Researcher: Which surface does this nanobody cover on the Halobacterial output domain-containing protein from Halalkalicoccus?

The target is: MNANSPPDLIHRVEYDDREDLAFTVIDAVARASGLPHAEIGPLNDVLDPEALCDLFGPRADGQRRTGGTVSFGFEGYQVTIDAVEREVLVYG

The starting binder is: QLQLVESGGGLVQAGGSLRLSCTASGSIAAAGWFRQGPGKEREFVAYINARSGSTYYADSVKGRFTISRDNAKNTLYLQMNSLKSEDTAVYYCAASENYYSGYYVWGKGTRVTVSS

Predicted starting complex, target first:
């Protein structure tokens, strides 16, 4: 049906420096899947959550940037962190 | 086994405030509050990273609820301000020993009723 379309965006959330980015990812996937947060699998199995927070989380002058986006599979979704727009995007 | 005990629930009028407490039997890495309203699924309310202090809130409570912790007492708090009738629920404390895992341990809950 939609072979030439991008995957459907299921959920989008903005993040800021006060919010835990790794938990923002977990919350976004819970909302996209309809699963309780307690049933979302450990993000540690996919990547280092502290490394993710260091790359994209609270920004102070002098922190290294990653060039804007990172994407990874988690719980059967494609998750993208967009540091330019400061968003977590979950695609089906 | 980690154990959690909630307290502080009760009856409060809309617009009022209430503070919930959750005491843990040991150290925790990540913790949060959930709630289950009448006829509804248990839903996420607030999260705190016990090490960094970073927080995250459900949209429905942002600006009204504040999660905090006292590590010396192994106690988690939820300050609830500007309460609304839709905040009526059994509130559950949940905790995990691992970063960003699902929650492993739940309290038995404390009931909050908000009347008009």
């Amino acid at each position: 049906m939609n072979a030439n379309s991008p995957p459907d965006l299921i959920h989008r959330v903005e993040y800021d420096d006060r919010e835990d980015l790794a938990f923002t990812v977990i919350d976004a996937v819970a909302r996209a899947s309809g699963l309780p947060h307690a049933e979302i699998g450990p993000l540690n199995d996919v990547l280092d959550p502290e490394a993710l927070c260091d790359l994209f989380g609270p920004r102070a002058d002098g922190q290294r940037r990653t060039g804007g986006t990172v994407s990874f599979g988690f719980e059967g979704y494609q998750v993208t962190i967009d540091a330019v727009e400061r968003e977590v995007l979950v695609y089906g | 086994q980690l154990q959690l005990v909630e307290s502080g629930g009760g009856l409060v009028q809309a617009g009022g405030s209430l503070r919930l407490s959750c005491t843990a039997s040991g150290s925790i890495a990540a913790a949060g509050w959930f709630r289950q309203g009448p006829g509804k699924e248990r839903e996420f309310v607030a999260y705190i990273n016990a090490r960094s202090g970073s927080t995250y809130y459900a949209d429905s409570v942002k600006g009204r609820f504040t999660i905090s912790r006292d590590n010396a007492k192994n106690t988690l708090y939820l300050q609830m301000n500007s309460l609304k009738s839709e905040d009526t629920a059994v509130y559950y404390c949940a905790a995990s020993e691992n970063y960003y895992s699902g929650y492993y341990v739940w309290g038995k809950g404390t009931r909050v009723t908000v009347s008009s």

Modeller: It covers a largely acidic patch of helices and loops around target F23. Binder F44, Y47 and Y56 gather on that ring, while binder Y100 lies against target D20, A22, I26 and P49. Numbering is sequential along each chain, not an antibody scheme. All structures and binding outcomes here are computed, not measured.

Researcher: Does the binder mutation S54N compromise recognition of the target?

Modeller: No, predicted recognition is about the same. Serine rests against target D20, and the longer asparagine also reaches R18 in that loop, with no evident benefit. The starting design remains the incumbent, the best so far, on which each step builds.

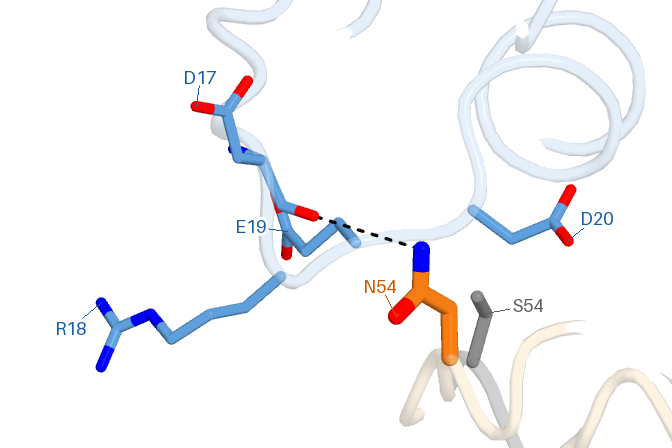
S54N beside target R18, E19 and D20, with the old side chain gray, the new one orange and target residues blue. Each close-up shows one of several predicted models, with close polar atoms joined by dashes; a bond that most other predictions lack is treated as absent in the text.

Researcher: Should Y103K be considered a gain-of-binding variant?

Modeller: No, it is predicted to be neutral. The tyrosine only grazes target F23 and A38, so there may be little to lose. Lysine finds no lasting partner, and binder W106 slips off target A38. The incumbent stays.

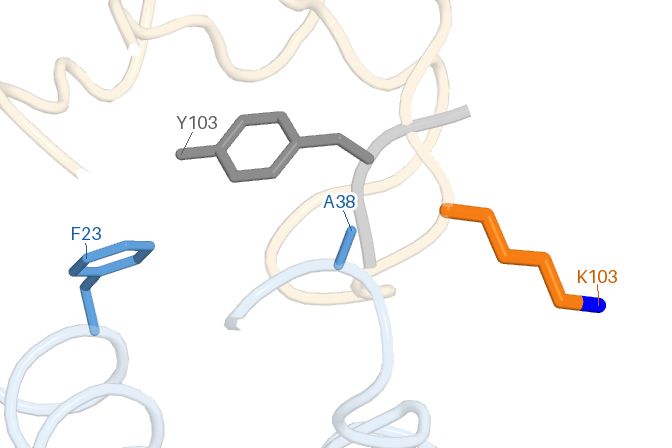
Y103K near target F23 and A38.

Researcher: Does binding survive N49Y with Y103H intact?

Modeller: No, it is predicted to weaken, so neither is kept. Binder N49 only brushes target D20, and binder Y103 is similarly peripheral. A bulky ring at 49 might crowd the interface, but the variant cannot be placed reliably, and either mutation could be responsible.

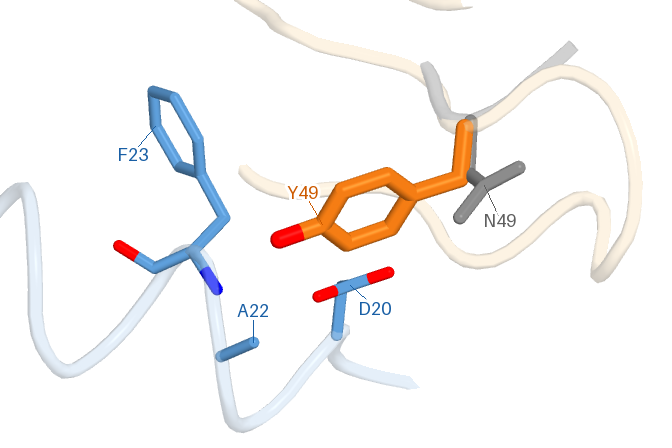
N49Y laid onto the earlier design's pose, with target D20, A22 and F23.

Researcher: What's N49D with Y56F likely to do to binding?

Modeller: Likely diminish it, so the incumbent stands. Binder Y56 lies against target E19, F23, T24 and D27 and hydrogen-bonds to D27. Phenylalanine lacks the hydroxyl for that bond, while aspartate at 49 adds negative charge near target D20. Both are plausible costs, though the variant's pose is uncertain.

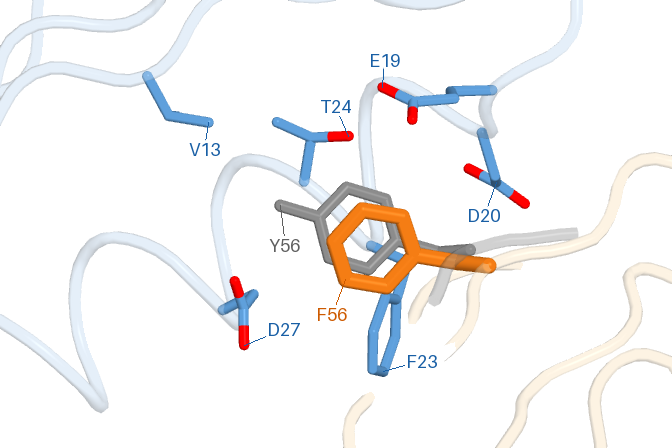
Y56F among target E19, F23, T24 and D27.

Researcher: Does Y99P compromise recognition?

Modeller: No, predicted recognition improves greatly, and this becomes the incumbent. Tyrosine leans on target E50, whereas proline has no stable contact of its own. The gains are elsewhere: binder S54 hydrogen-bonds to target D20, and binder S101 meets target P42. Proline restricts the backbone, so it may hold the binder's loop in a better-fitting shape.

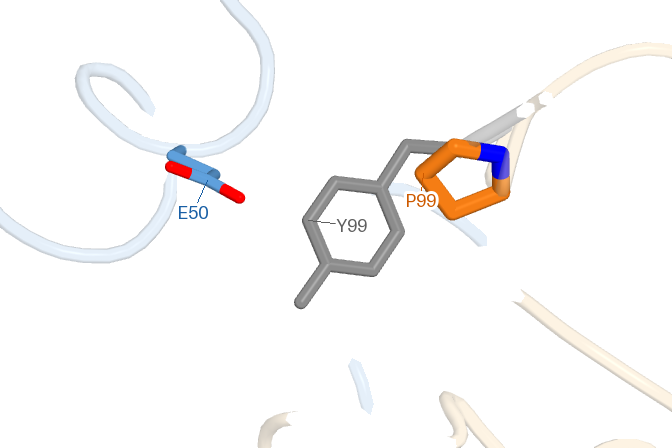
Y99P beside target E50.

Researcher: Is Y56N with S101W a gain-of-binding variant?

Modeller: No, it loses predicted binding and is dropped. Asparagine still touches target F23 and hydrogen-bonds to T24 and the D20 backbone, but gives up the ring's broad coverage and the D27 bond. Tryptophan spans target P42 and N44, and binder T55's backbone bond shifts from target D20 to R18. Losing the tyrosine may be the cost, but this step doesn't isolate it.

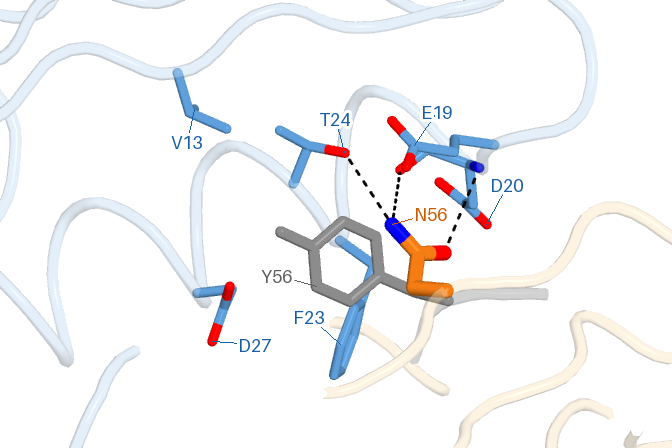
Y56N among target D20, F23, T24 and D27.

Researcher: Does binding survive Y100R with Y104F?

Modeller: No, it weakens sharply in the prediction, and the incumbent stays. Binder Y100 nestles among nonpolar target A22, F23, I26 and P49, hydrogen-bonds to D20, and pairs its backbone with that of L43. Charged arginine seems ill suited there. Binder Y104, against target A38, also loses its hydroxyl, and no dependable pose emerges to help separate the effects.

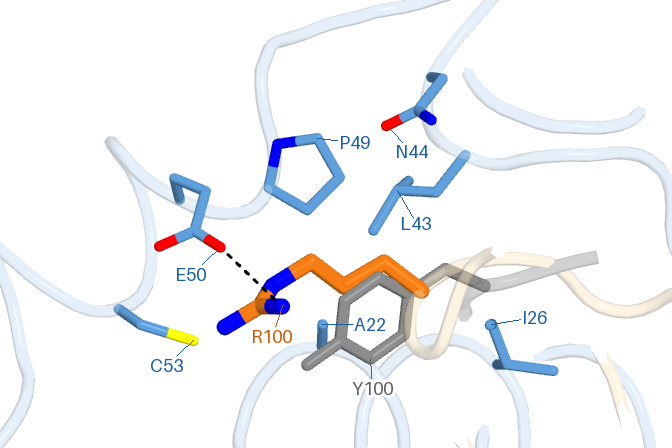
Y100R with target A22, I26, L43 and P49.

Researcher: What's Y100M with S101W likely to do?

Modeller: Likely diminish binding a great deal, so both are discarded. Methionine is nonpolar but has neither tyrosine's flat ring nor its hydroxyl, and tryptophan adds bulk beside target P42. The pose is unresolved. Both replacements of binder Y100 accompany large losses, suggesting that it matters, although neither comes alone.

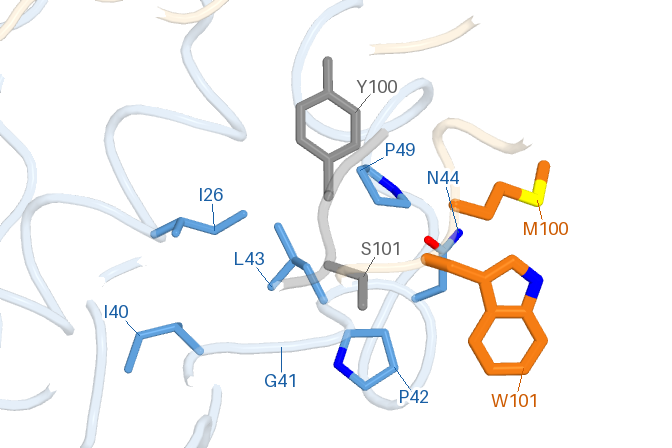
Y100M and S101W laid onto the earlier design's pose, with target I26, P42, L43 and P49.

Researcher: Do S96N and N98R compromise recognition?

Modeller: No, modelled recognition improves, and both join the incumbent. Binder N98 only skims target P42 and N44, while the longer arginine settles against N44. Position 96 makes no persistent contact before or after. Binder F34 gains target A38, although binder Y47 leaves target D20, binder S101 leaves target P42, and binder G102 loses its backbone bond to target I40. Arginine is the more visible explanation, but the credit belongs to the pair.

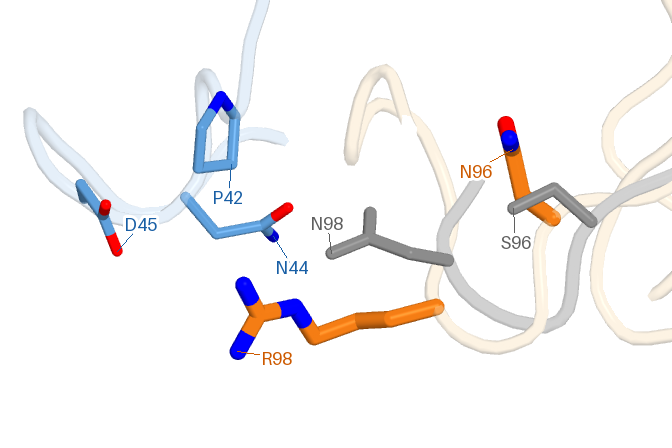
N98R and S96N with target P42, N44 and D45.

Researcher: Should S54R with Y103S count as a gain-of-binding variant?

Modeller: Yes, it gains predicted binding and becomes the incumbent. Where serine hydrogen-bonds to target D20, arginine forms salt bridges with D20 and E50 and touches C53. A long, positive side chain plausibly suits this acidic stretch. Binder N49 also gains a hydrogen bond to target E50, while binder Y100 leaves target I26. Position 103 trades contact with target P42 for a faint touch on A38, and its share is unknown.

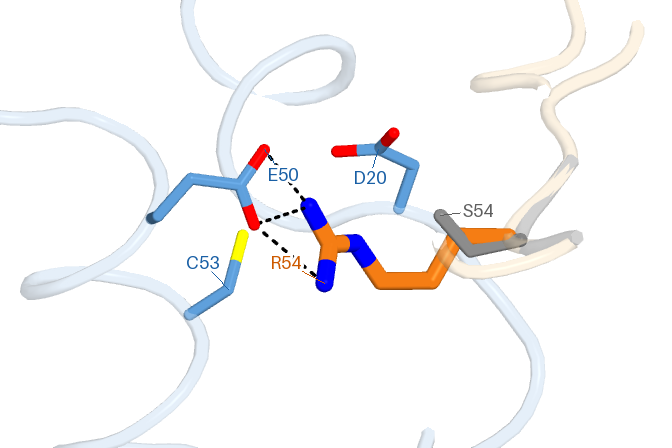
S54R with target D20, E50 and C53.

Researcher: Does binding survive P99E with S101Y intact?

Modeller: No, computed binding falls steeply, and neither is kept. Proline scarcely meets target N44, whereas glutamate presses against target E50, negative beside negative. Position 101 stays marginal even as tyrosine. Binder R54 loses target C53, and binder R98 no longer lies against target N44. Repulsion and a looser loop could both contribute.

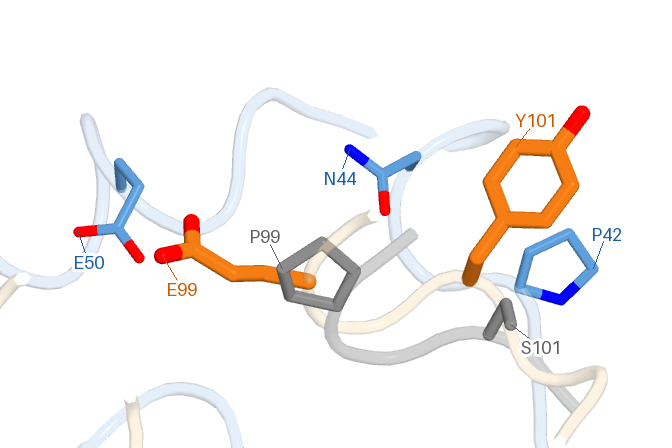
S101Y and P99E with target P42, N44 and E50.

Researcher: What's A30Y with N49S likely to do to binding?

Modeller: Likely diminish it severely, leaving the incumbent in place. Serine loses asparagine's hydrogen bond to target E50. Tyrosine, replacing an unengaged alanine, bonds to that glutamate instead, and binder R51 gains salt bridges to target E50 and D54. But binder F34, R54 and R98 lose their packing against target A38, C53 and N44, respectively. The new polar bonds apparently don't compensate.

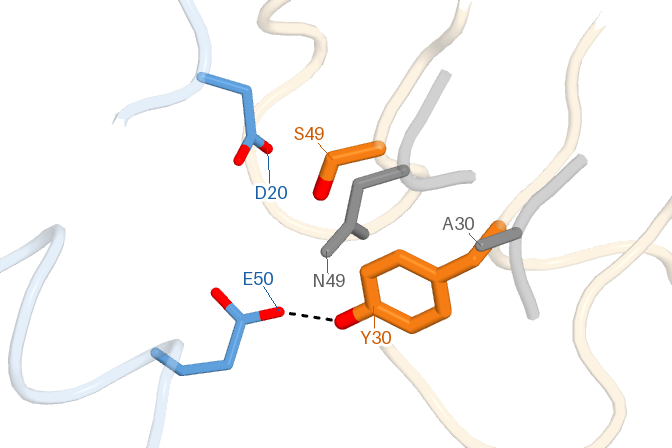
N49S and A30Y near target D20 and E50.

Researcher: Does R54K with S101M compromise recognition?

Modeller: Yes, predicted recognition is badly compromised, so the incumbent holds. Lysine keeps the charge but turns toward the target's D17 to D20 loop, giving up the salt bridges to D20 and E50. Methionine fits against target P42 and N44 more closely than serine, while binder N49 loses its bond to target E50. Charge alone may be insufficient at 54, since arginine's broad tip can link carboxylates more readily.

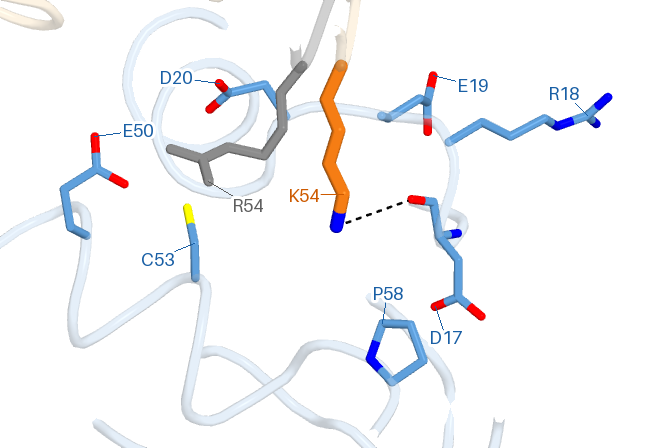
R54K with target D17, D20, E50 and C53.

Researcher: Is Y47V with R98H a gain-of-binding variant?

Modeller: No, a large loss is predicted, and both are dropped. Binder Y47 rests on target F23, and binder R98 lies along target N44 and hydrogen-bonds to it. The shorter valine and histidine may not reach those partners, but without a trustworthy pose that remains an inference.

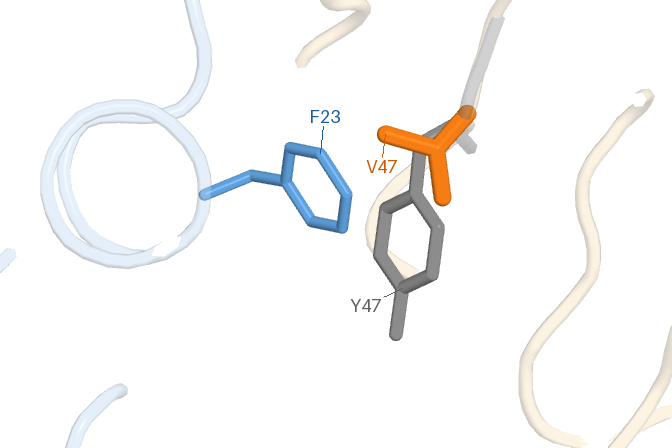
Y47V laid onto the earlier design's pose, beside target F23.

Researcher: Does binding come through R54S with N96Y intact?

Modeller: No, it is expected to weaken greatly, and the incumbent stays. Serine hydrogen-bonds to target D20 but forfeits the salt bridges and target C53. Tyrosine gives the previously unengaged position 96 a contact with target F23, and binder R51 pairs with target E50, yet binder N49 loses its bond there. This again suggests that R54 is hard to replace.

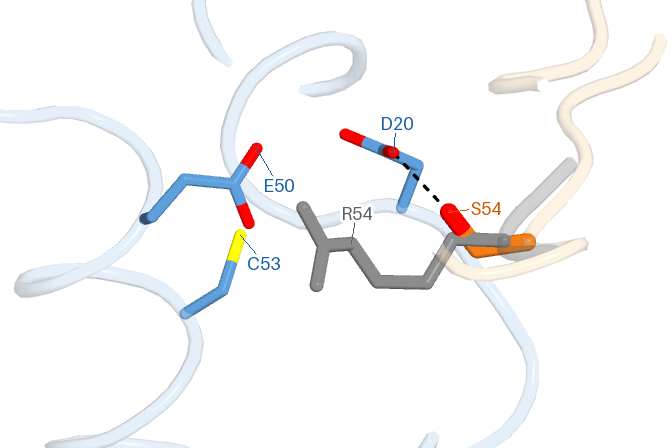
R54S with target D20, E50 and C53.

Researcher: What's R54N with E97L likely to do?

Modeller: Likely diminish binding sharply, so neither carries forward. Asparagine merely rests against target D20, without arginine's reach to target E50 and C53. Position 97 has no regular target contact either way, though an indirect effect is possible. Asparagine and serine perform alike in the first step, which fits the lost salt bridges being the cost.

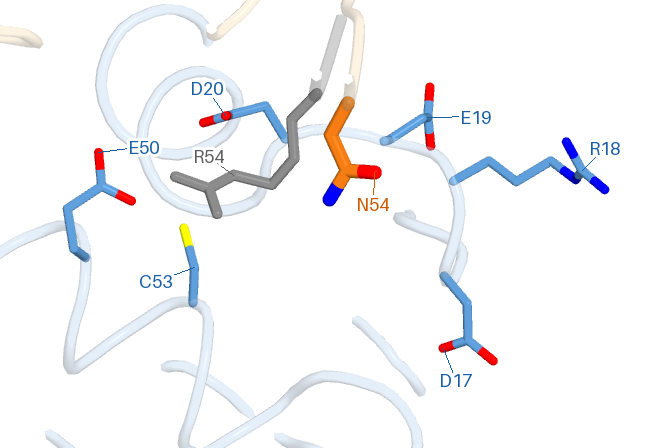
R54N with target D20, E50 and C53.

Researcher: Does R98N with P99Y compromise recognition?

Modeller: Yes, heavily in the prediction, and the incumbent stands. Both mutations restore starting residues. Asparagine loses arginine's hold on target N44, and tyrosine returns to target E50. Binder R54, Y100 and Y104 lose packing against target C53, D20 and A38, respectively, suggesting that this loop influences how the wider interface sits.

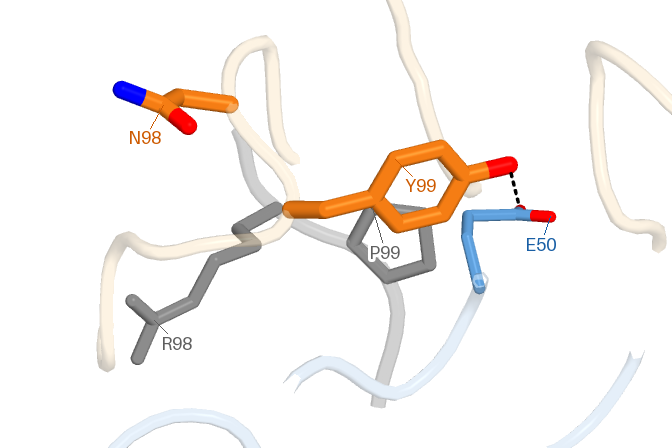
P99Y and R98N near target E50, with the old binder laid onto the new pose.

Researcher: Which design is best overall?

Modeller: The incumbent carrying S54R, S96N, N98R, Y99P and Y103S. Its predicted binding is far better than the start's, and its interface is modelled with confidence.

Its sequence is: QLQLVESGGGLVQAGGSLRLSCTASGSIAAAGWFRQGPGKEREFVAYINARSGRTYYADSVKGRFTISRDNAKNTLYLQMNSLKSEDTAVYYCAANERPYSGSYVWGKGTRVTVSS

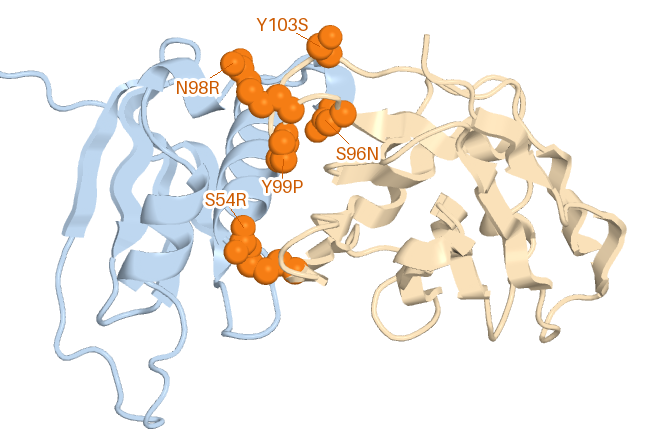
The whole final complex, with the target pale blue, the binder pale orange and side chains that differ from the start as orange spheres.

Researcher: What does this target want from a binder?

Modeller: The predictions favor an aromatic core with complementary charges around it. Binder F44, Y47, Y56 and Y100 surround target F23, with Y56 and Y100 also hydrogen-bonding to target D27 and D20. Binder F34, Y104 and W106 cover target A38. At the edge, binder D59 and K62 pair with target R31 and E19, though no step tests them.

They also favor arginine at binder 54 to bridge target D20 and E50, asparagine at binder 49 to bond with target E50, and arginine at binder 98 against target N44. Proline at binder 99, which probably shapes the loop, is the only gain traced to a single mutation. The other preferences rest on paired changes.

On that evidence, avoid replacing the binder's tyrosines at 47, 56 and 100, swapping its R54 even for lysine, or placing an acid beside target D20 or E50. Extra bulk at binder 101 shows no predicted benefit, and new contacts are a poor trade when they displace established ones.